The surface that this nanobody covers on its target, an archaeal DUF5611 family protein, is mostly helical and rich in lysines, with strand and loop residues at its edges. The binding outcomes below, like the structures behind them, come from computation and not from measurement.

The target sequence is: MKFDIKRGHGSSLEGDGLRKLMQDILGPVKEKDDGTLVTSFGATTQFEVKMLSKTVLSVVSESDKKASPEAMGESSKKYNKFMEAATGFNSKERTKRLKKKAKDGKL

The starting nanobody, numbered sequentially rather than by an antibody scheme, is: QVQLVESVGGLVQPGDSLRLSCAASGPISRFLVLAWFRQVPGKEREFVSHITEFLEIVYADSVEGRFTISRDSAKRTVYLQMNTLAPEDTAAYYCAAYDLSGWDDDSDSEVDSWGQGTLVTVSS

The predicted pose of the binder on its target:
């Protein structure tokens, strides 16, 4: 899934910026050969993040379908904290952007 | 027609916790958002929280920090963990579903389906 990064925000993620942000909010980070950063947290078993450009963040996640509600809650809290910090858009702004993409047939 | 079934609510003491759940069934191919609303008798129904299929979350200011919304991996069940309950949280709680692509409705109703509601009472 591709998410918009607020203009001017992407420079904070360059270099080690994205890795440090993931480590601070989500947990220990591994790196794939193509530069994709990977972590896990709560019910989220695989969380893959890559900065595609200064304005586009790629996010792919997989979750434990049998996780407890407590673990699902941790995943939701950490995901939303990370996504606001990484994109510069809060959950309300990201929801509005998703609504526009759905209206435009881009979901 | 999408069907929404809430868990049984309850009577609790101030400071207690309670978890609500809501299971969605039926044709939900356009089902992108699950939400909780509540209605205090004599007041309008108010938004509590929503979670998108992509895990974007919004809370009403009155519950942020105390309530946690979550969604299972199959995205057919939504939960509301209510902590530090207070008498002002007494209400009928409703599960709701809506499709983000339905924005063209001039009635500006975004909710496609409602649950029957479940009563949560926090004693005063």

Initially, the binder's CDR2 lies against target residues Ser76, Tyr79, Asn80 and the helix beginning near Ser91. CDR3 reaches the target's Leu98, Lys99 and Ala102, while the framework covers its Pro69, Glu70 and Met72. Each mutant is compared with the parent sequence, meaning the best design so far. Substitutions are always in the binder.

The first mutant has aspartate in place of both Glu56 and Leu100, and its predicted binding is weaker than the parent's. Glu56 forms a salt bridge with the target's Arg94 and a hydrogen bond with its Tyr79, while Leu100 packs against its Leu98 and Lys99. The mutant cannot be placed reliably on the target. Putting charge on a hydrophobic contact may be costly, but the two effects cannot be separated.

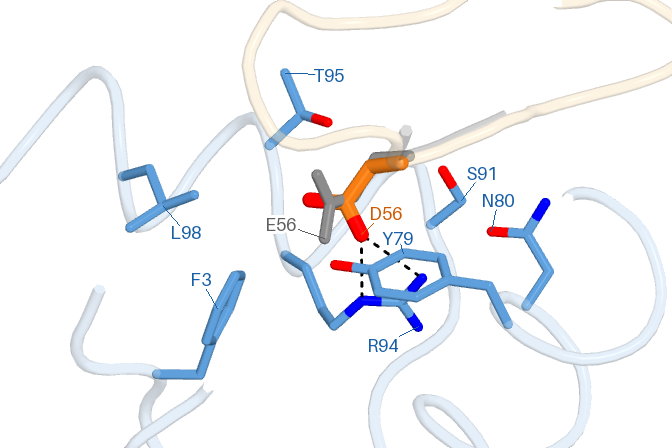
Aspartate in place of Glu56 near target Tyr79 and Arg94, with the old side chain gray, the new one orange and target residues blue. Each close-up shows one of several predicted models, with close polar atoms joined by dashes; the text goes by what most predictions agree on, which may be fewer bonds.

With phenylalanine in place of Leu32 and asparagine in place of Thr52, the modelled strength of binding shrinks. Leu32, in CDR1, has no consistent target contact, and Thr52 only grazes the target's Thr95. No dependable complex emerges, and such sparse contacts do not explain why.

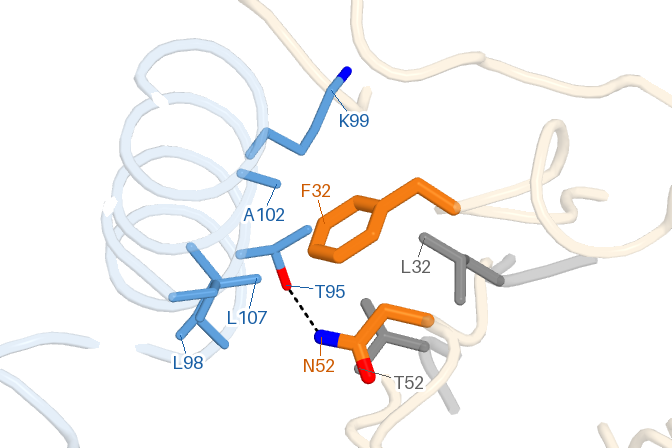
Phenylalanine in place of Leu32 and asparagine in place of Thr52, with target Thr95, Leu98 and Ala102.

Proline in place of Leu55, together with leucine in place of Ser101, has a favorable predicted effect on binding. Pro55 still packs against the target's Tyr79 but loses a backbone hydrogen bond to its Asn80, and Leu101 keeps the contact with its Ala102. Binder residues Thr68 and Trp103 gain packing, Glu56 loses some, and Asp105 forms a salt bridge with the target's Lys96. Proline may stiffen CDR2, though neither substitution can be credited alone. Both enter the parent sequence.

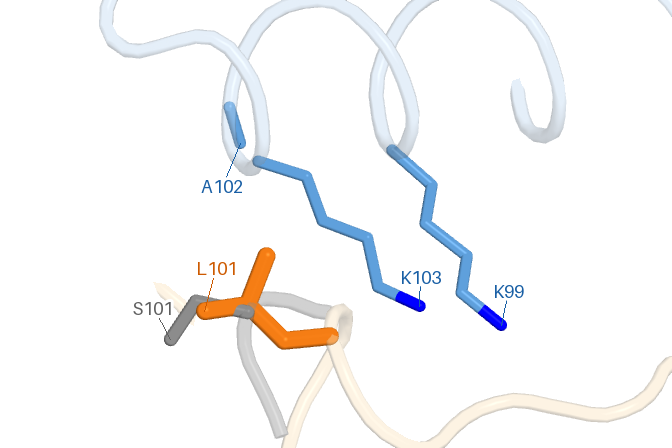
Leucine in place of Ser101, with target Lys99, Ala102 and Lys103.

Isoleucine in place of Pro55 and phenylalanine in place of Leu101 seem to diminish predicted affinity sharply. The parent's residues rest on the target's Tyr79 and Ala102 respectively, whereas the mutant has no trustworthy binding position. A looser loop or an awkwardly placed ring could be responsible.

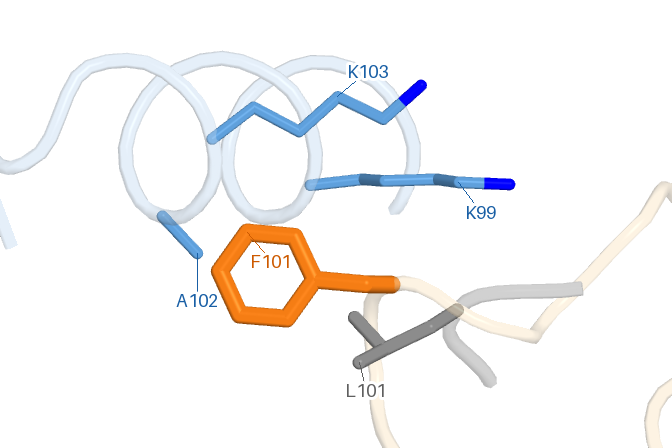
Phenylalanine in place of Leu101, with target Lys99, Ala102 and Lys103.

In silico, threonine in place of Ile57 and alanine in place of Val58 should lower affinity. Ile57 packs against the target's Ser76 and makes backbone hydrogen bonds to its Asn80 and Ser91, while Val58 covers its Ser91 and Lys92. Both side chains become less hydrophobic, but the mutant's placement is too uncertain to show which matters.

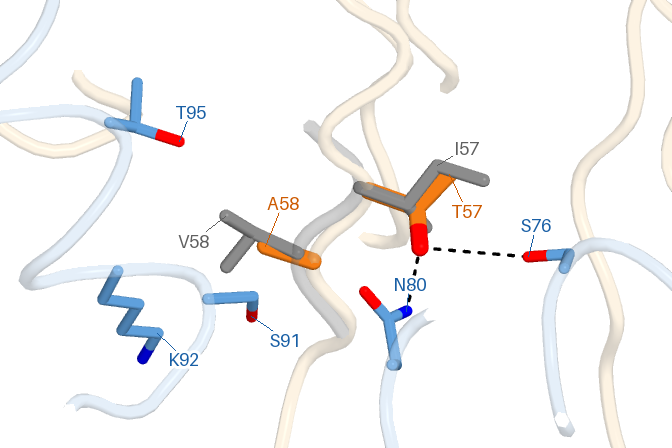
Threonine in place of Ile57 and alanine in place of Val58, with target Ser76, Asn80, Ser91 and Lys92.

The next mutant carries serine in place of Val58 and tyrosine in place of Leu101, and its computed binding is much weaker. No credible arrangement replaces the parent's packing on target Ser91, Lys92 and Ala102. This is another large loss involving an aromatic ring at 101, although again with a companion substitution.

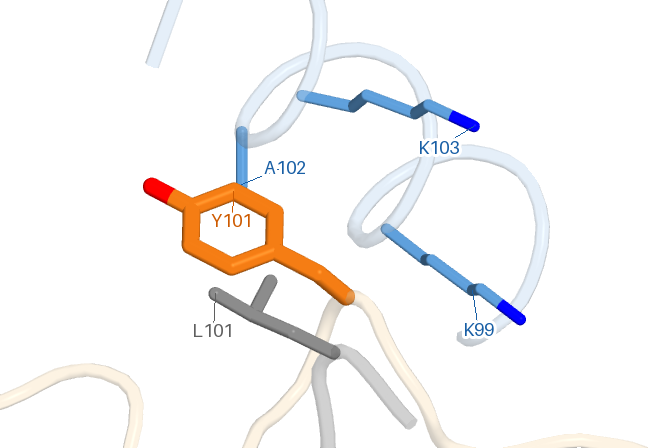
Tyrosine in place of Leu101, with target Lys99, Ala102 and Lys103.

With alanine in place of Glu56 and leucine in place of Val58, predicted binding strength falls steeply. Alanine cannot supply the salt bridge to target Arg94 or the side-chain hydrogen bond to target Tyr79, and leucine adds bulk beside target Ser91 and Lys92. Either might explain why the complex is no longer well defined.

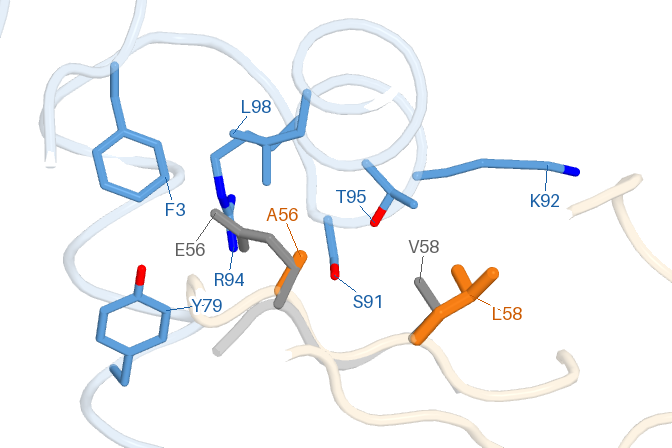
Alanine in place of Glu56 and leucine in place of Val58, with target Tyr79, Ser91, Lys92 and Arg94.

The computed effect of tryptophan in place of Phe31 is strongly unfavorable. Phe31, in CDR1, packs against the target's Ala102, and this substitution alone leaves the nanobody without a reliable placement. The larger double ring probably does not fit there.

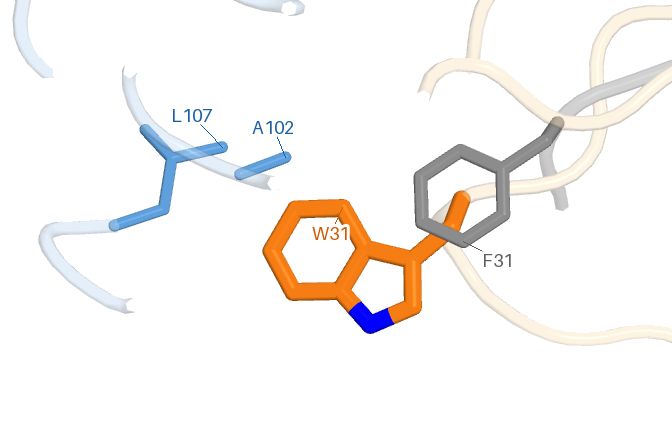
Tryptophan in place of Phe31, with target Ala102 and Leu107.

Tyrosine in place of Phe31, with glutamine in place of His50, appears to diminish modelled affinity. Tyr31 keeps the contact with target Ala102 and adds Leu107, while position 50 still only brushes target Thr95. Glu56 gains packing, but the binder's Trp103 and Asp105 both lose hold of the target's Lys96, which may outweigh the additions.

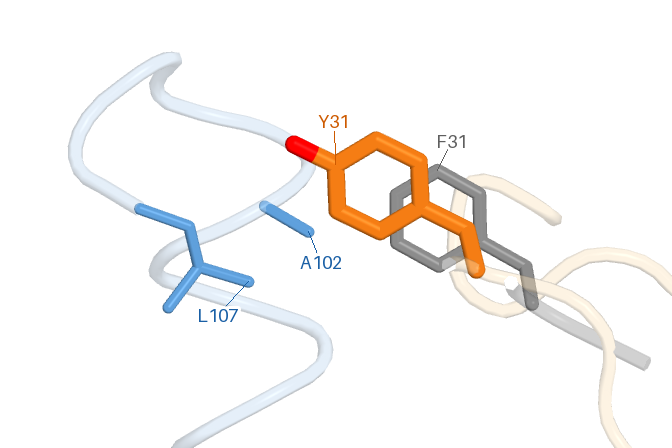
Tyrosine in place of Phe31, with target Ala102 and Leu107.

Aspartate in place of Glu56 and histidine in place of Val58 should, by prediction, lower affinity greatly. The acid facing target Arg94 is shortened, and a ring replaces the compact valine against target Ser91 and Lys92. Crowding at 58 is plausible, but there is no dependable structure in which to check it.

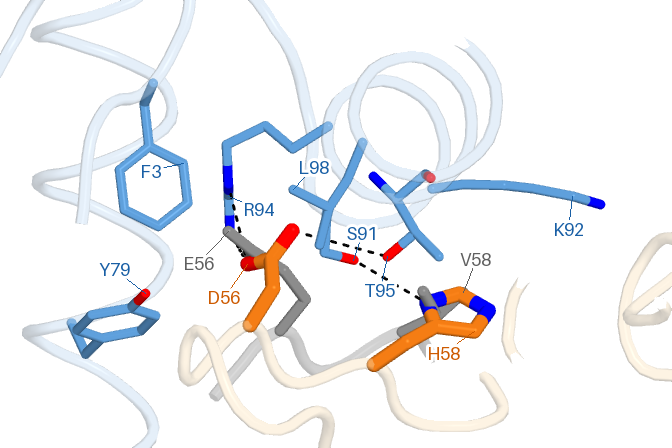
Aspartate in place of Glu56 and histidine in place of Val58, with target Ser91, Lys92 and Arg94.

For methionine in place of Val58 and valine in place of Leu101, predicted binding is on par with the parent's. Met58 touches the target's Lys92 but no longer its Ser91, while Val101 touches its Lys103 as well as Ala102. Binder Phe31 and Glu56 gain packing and Trp103 loses some. The changes seem to balance, and the parent sequence stays.

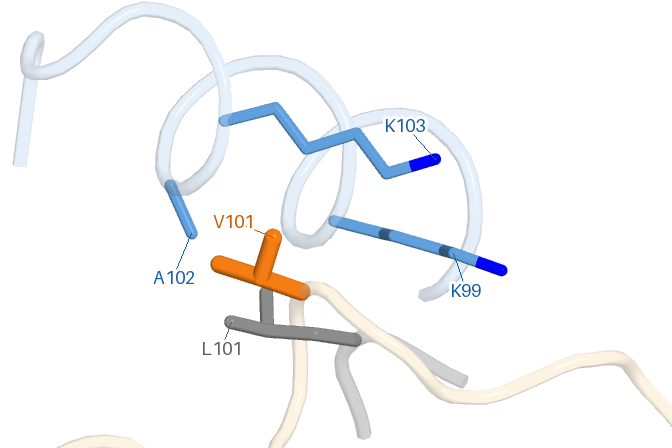
Valine in place of Leu101, with target Lys99, Ala102 and Lys103.

With isoleucine in place of Phe54, the computed strength of binding drops sharply. Phe54, in CDR2, sits among the target's Met1, Leu98 and Leu107, and the mutant finds no convincing fit. Isoleucine is hydrophobic too, so this patch probably needs the reach and flat shape of the ring.

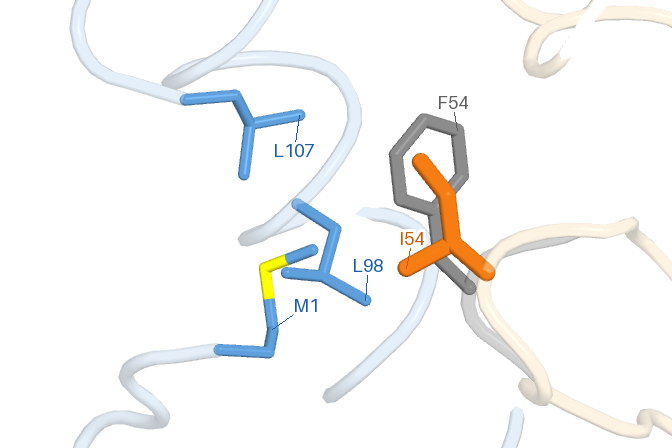
Isoleucine in place of Phe54, with target Met1, Leu98 and Leu107.

Asparagine in place of Val58 and aspartate in place of Gly102 have a favorable modelled effect on binding. Where valine only packed, Asn58 hydrogen-bonds to the target's Ser91 and Thr95 and to the backbone of its Lys92. Binder position 102 hardly reaches target Lys99 before or after. The new bonds are the more visible explanation, though added negative charge near the lysines may also help. Both substitutions are carried forward.

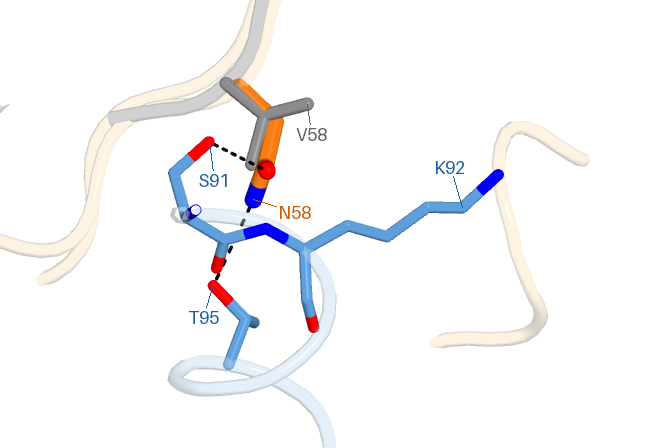
Asparagine in place of Val58, with target Ser91, Lys92 and Thr95.

Threonine in place of Ile57 and arginine in place of Leu101 seem to enhance predicted affinity. Thr57 only skims target Ser76, Asn80 and Ser91, and Arg101 packs on target Ala102 and Lys103 just as leucine does in the parent. Elsewhere, binder Phe31, Glu56 and Gln81 gain packing, while Pro55 and Ser73 lose it. These contacts do not clearly explain the gain. Both substitutions are kept, including the threonine that fared poorly alongside Ala58.

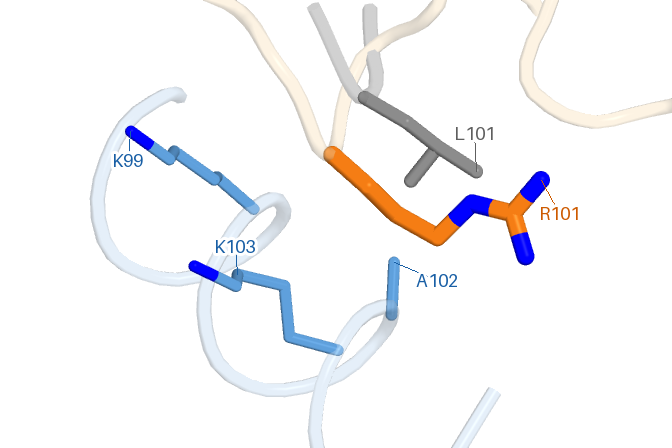
Arginine in place of Leu101, with target Lys99, Ala102 and Lys103.

In silico, alanine in place of Asn58 and glutamate in place of Arg101 should lower affinity considerably. Ala58 loses the hydrogen bonds and scarcely meets target Ser91, whereas Glu101 retains the packing on target Ala102 and Lys103. The binder's Asp105 and Asp106 also lose salt bridges to target Lys96 and Lys92. The missing polar contacts are a likely cause, though the charge reversal could contribute.

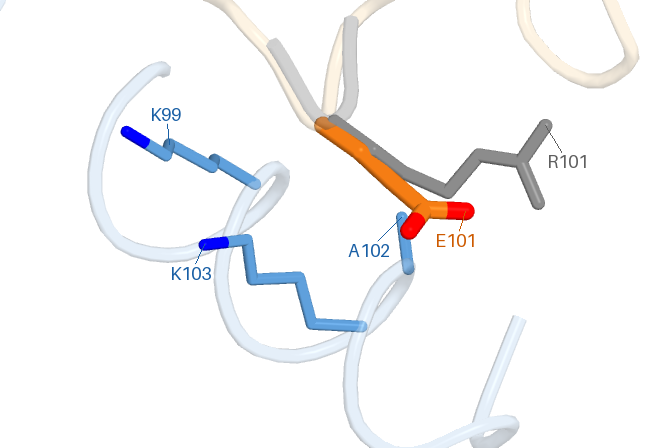
Glutamate in place of Arg101, with target Lys99, Ala102 and Lys103.

With tyrosine in place of Asp105, modelled binding is about as strong as the parent's. This CDR3 position keeps its packing on target Lys92 but gives up the salt bridge to Lys96, while binder Trp103 gains contact with target Lys99. The bridge therefore looks replaceable, and the parent sequence is unchanged.

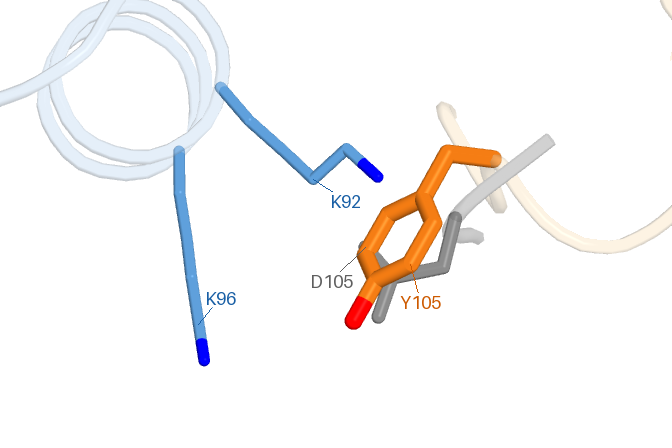
Tyrosine in place of Asp105, with target Lys92 and Lys96.

For aspartate in place of Glu56, the predicted strength of binding grows. The shorter acid keeps its salt bridge to target Arg94 but gives up contacts with target Phe3, Tyr79 and Leu98. Binder Phe54 gains a backbone hydrogen bond to that tyrosine and Pro55 packs against it, suggesting that CDR2 settles more comfortably. In the framework, Arg19 regains a salt bridge to target Glu70, although Tyr59 and Gln81 lose contacts. Asp56 is kept, and its earlier losses may reflect its companion substitutions or the different parents.

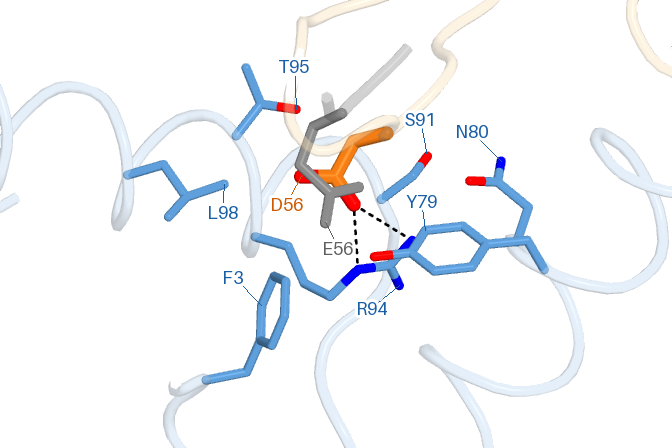
Aspartate in place of Glu56, with target Phe3, Tyr79, Arg94 and Leu98.

Isoleucine in place of Thr57 and proline in place of Asn58 have a strongly unfavorable computed effect. In the current parent, Thr57 hydrogen-bonds to target Asn80 through both side chain and backbone, and to Ser91 through its backbone. Ile57 keeps only the backbone bond to Asn80. Pro58 packs on target Lys92 and Thr95 without any of asparagine's hydrogen bonds, and binder Arg19 and Phe31 lose contacts too. Dismantling this polar network probably explains the decline.

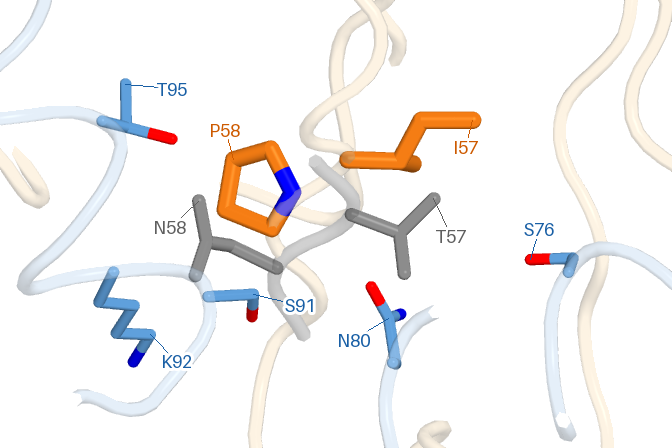
Isoleucine in place of Thr57 and proline in place of Asn58, with target Asn80, Ser91, Lys92 and Thr95.

The best design overall carries Pro55, Asp56, Thr57, Asn58, Arg101 and Asp102. It is predicted to bind far better than the starting nanobody, with a confidently modelled interface.

Its sequence is: QVQLVESVGGLVQPGDSLRLSCAASGPISRFLVLAWFRQVPGKEREFVSHITEFPDTNYADSVEGRFTISRDSAKRTVYLQMNTLAPEDTAAYYCAAYDLRDWDDDSDSEVDSWGQGTLVTVSS

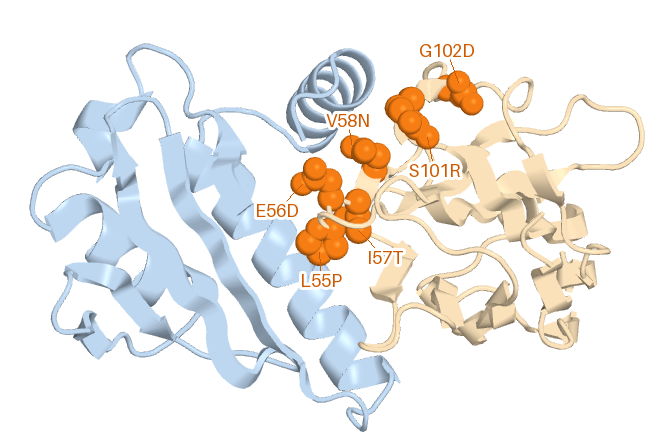
The final complex, with the target pale blue, the binder pale orange and side chains that differ from the start as orange spheres.

The predictions favor a binder centered on CDR2, with phenylalanine at 54 against the target's Met1, Leu98 and Leu107, and proline at 55 against its Tyr79. A short acid at 56 pairs with target Arg94, and threonine and asparagine at 57 and 58 supply hydrogen bonds to target Asn80, Ser91, Lys92 and Thr95. Around this core, binder Phe31, Leu100, Arg101 and Trp103 pack along the same target helix, while the framework covers target Pro69 and Met72. Position 105 accepts either aspartate or tyrosine.

The clearest things to avoid are tryptophan at 31 and isoleucine at 54, each a large predicted loss on its own. On the less certain evidence of paired substitutions, the predictions also disfavor aromatic rings or glutamate at 101, aspartate at 100, removing the acid at 56, and giving up the hydrogen bonds at 58.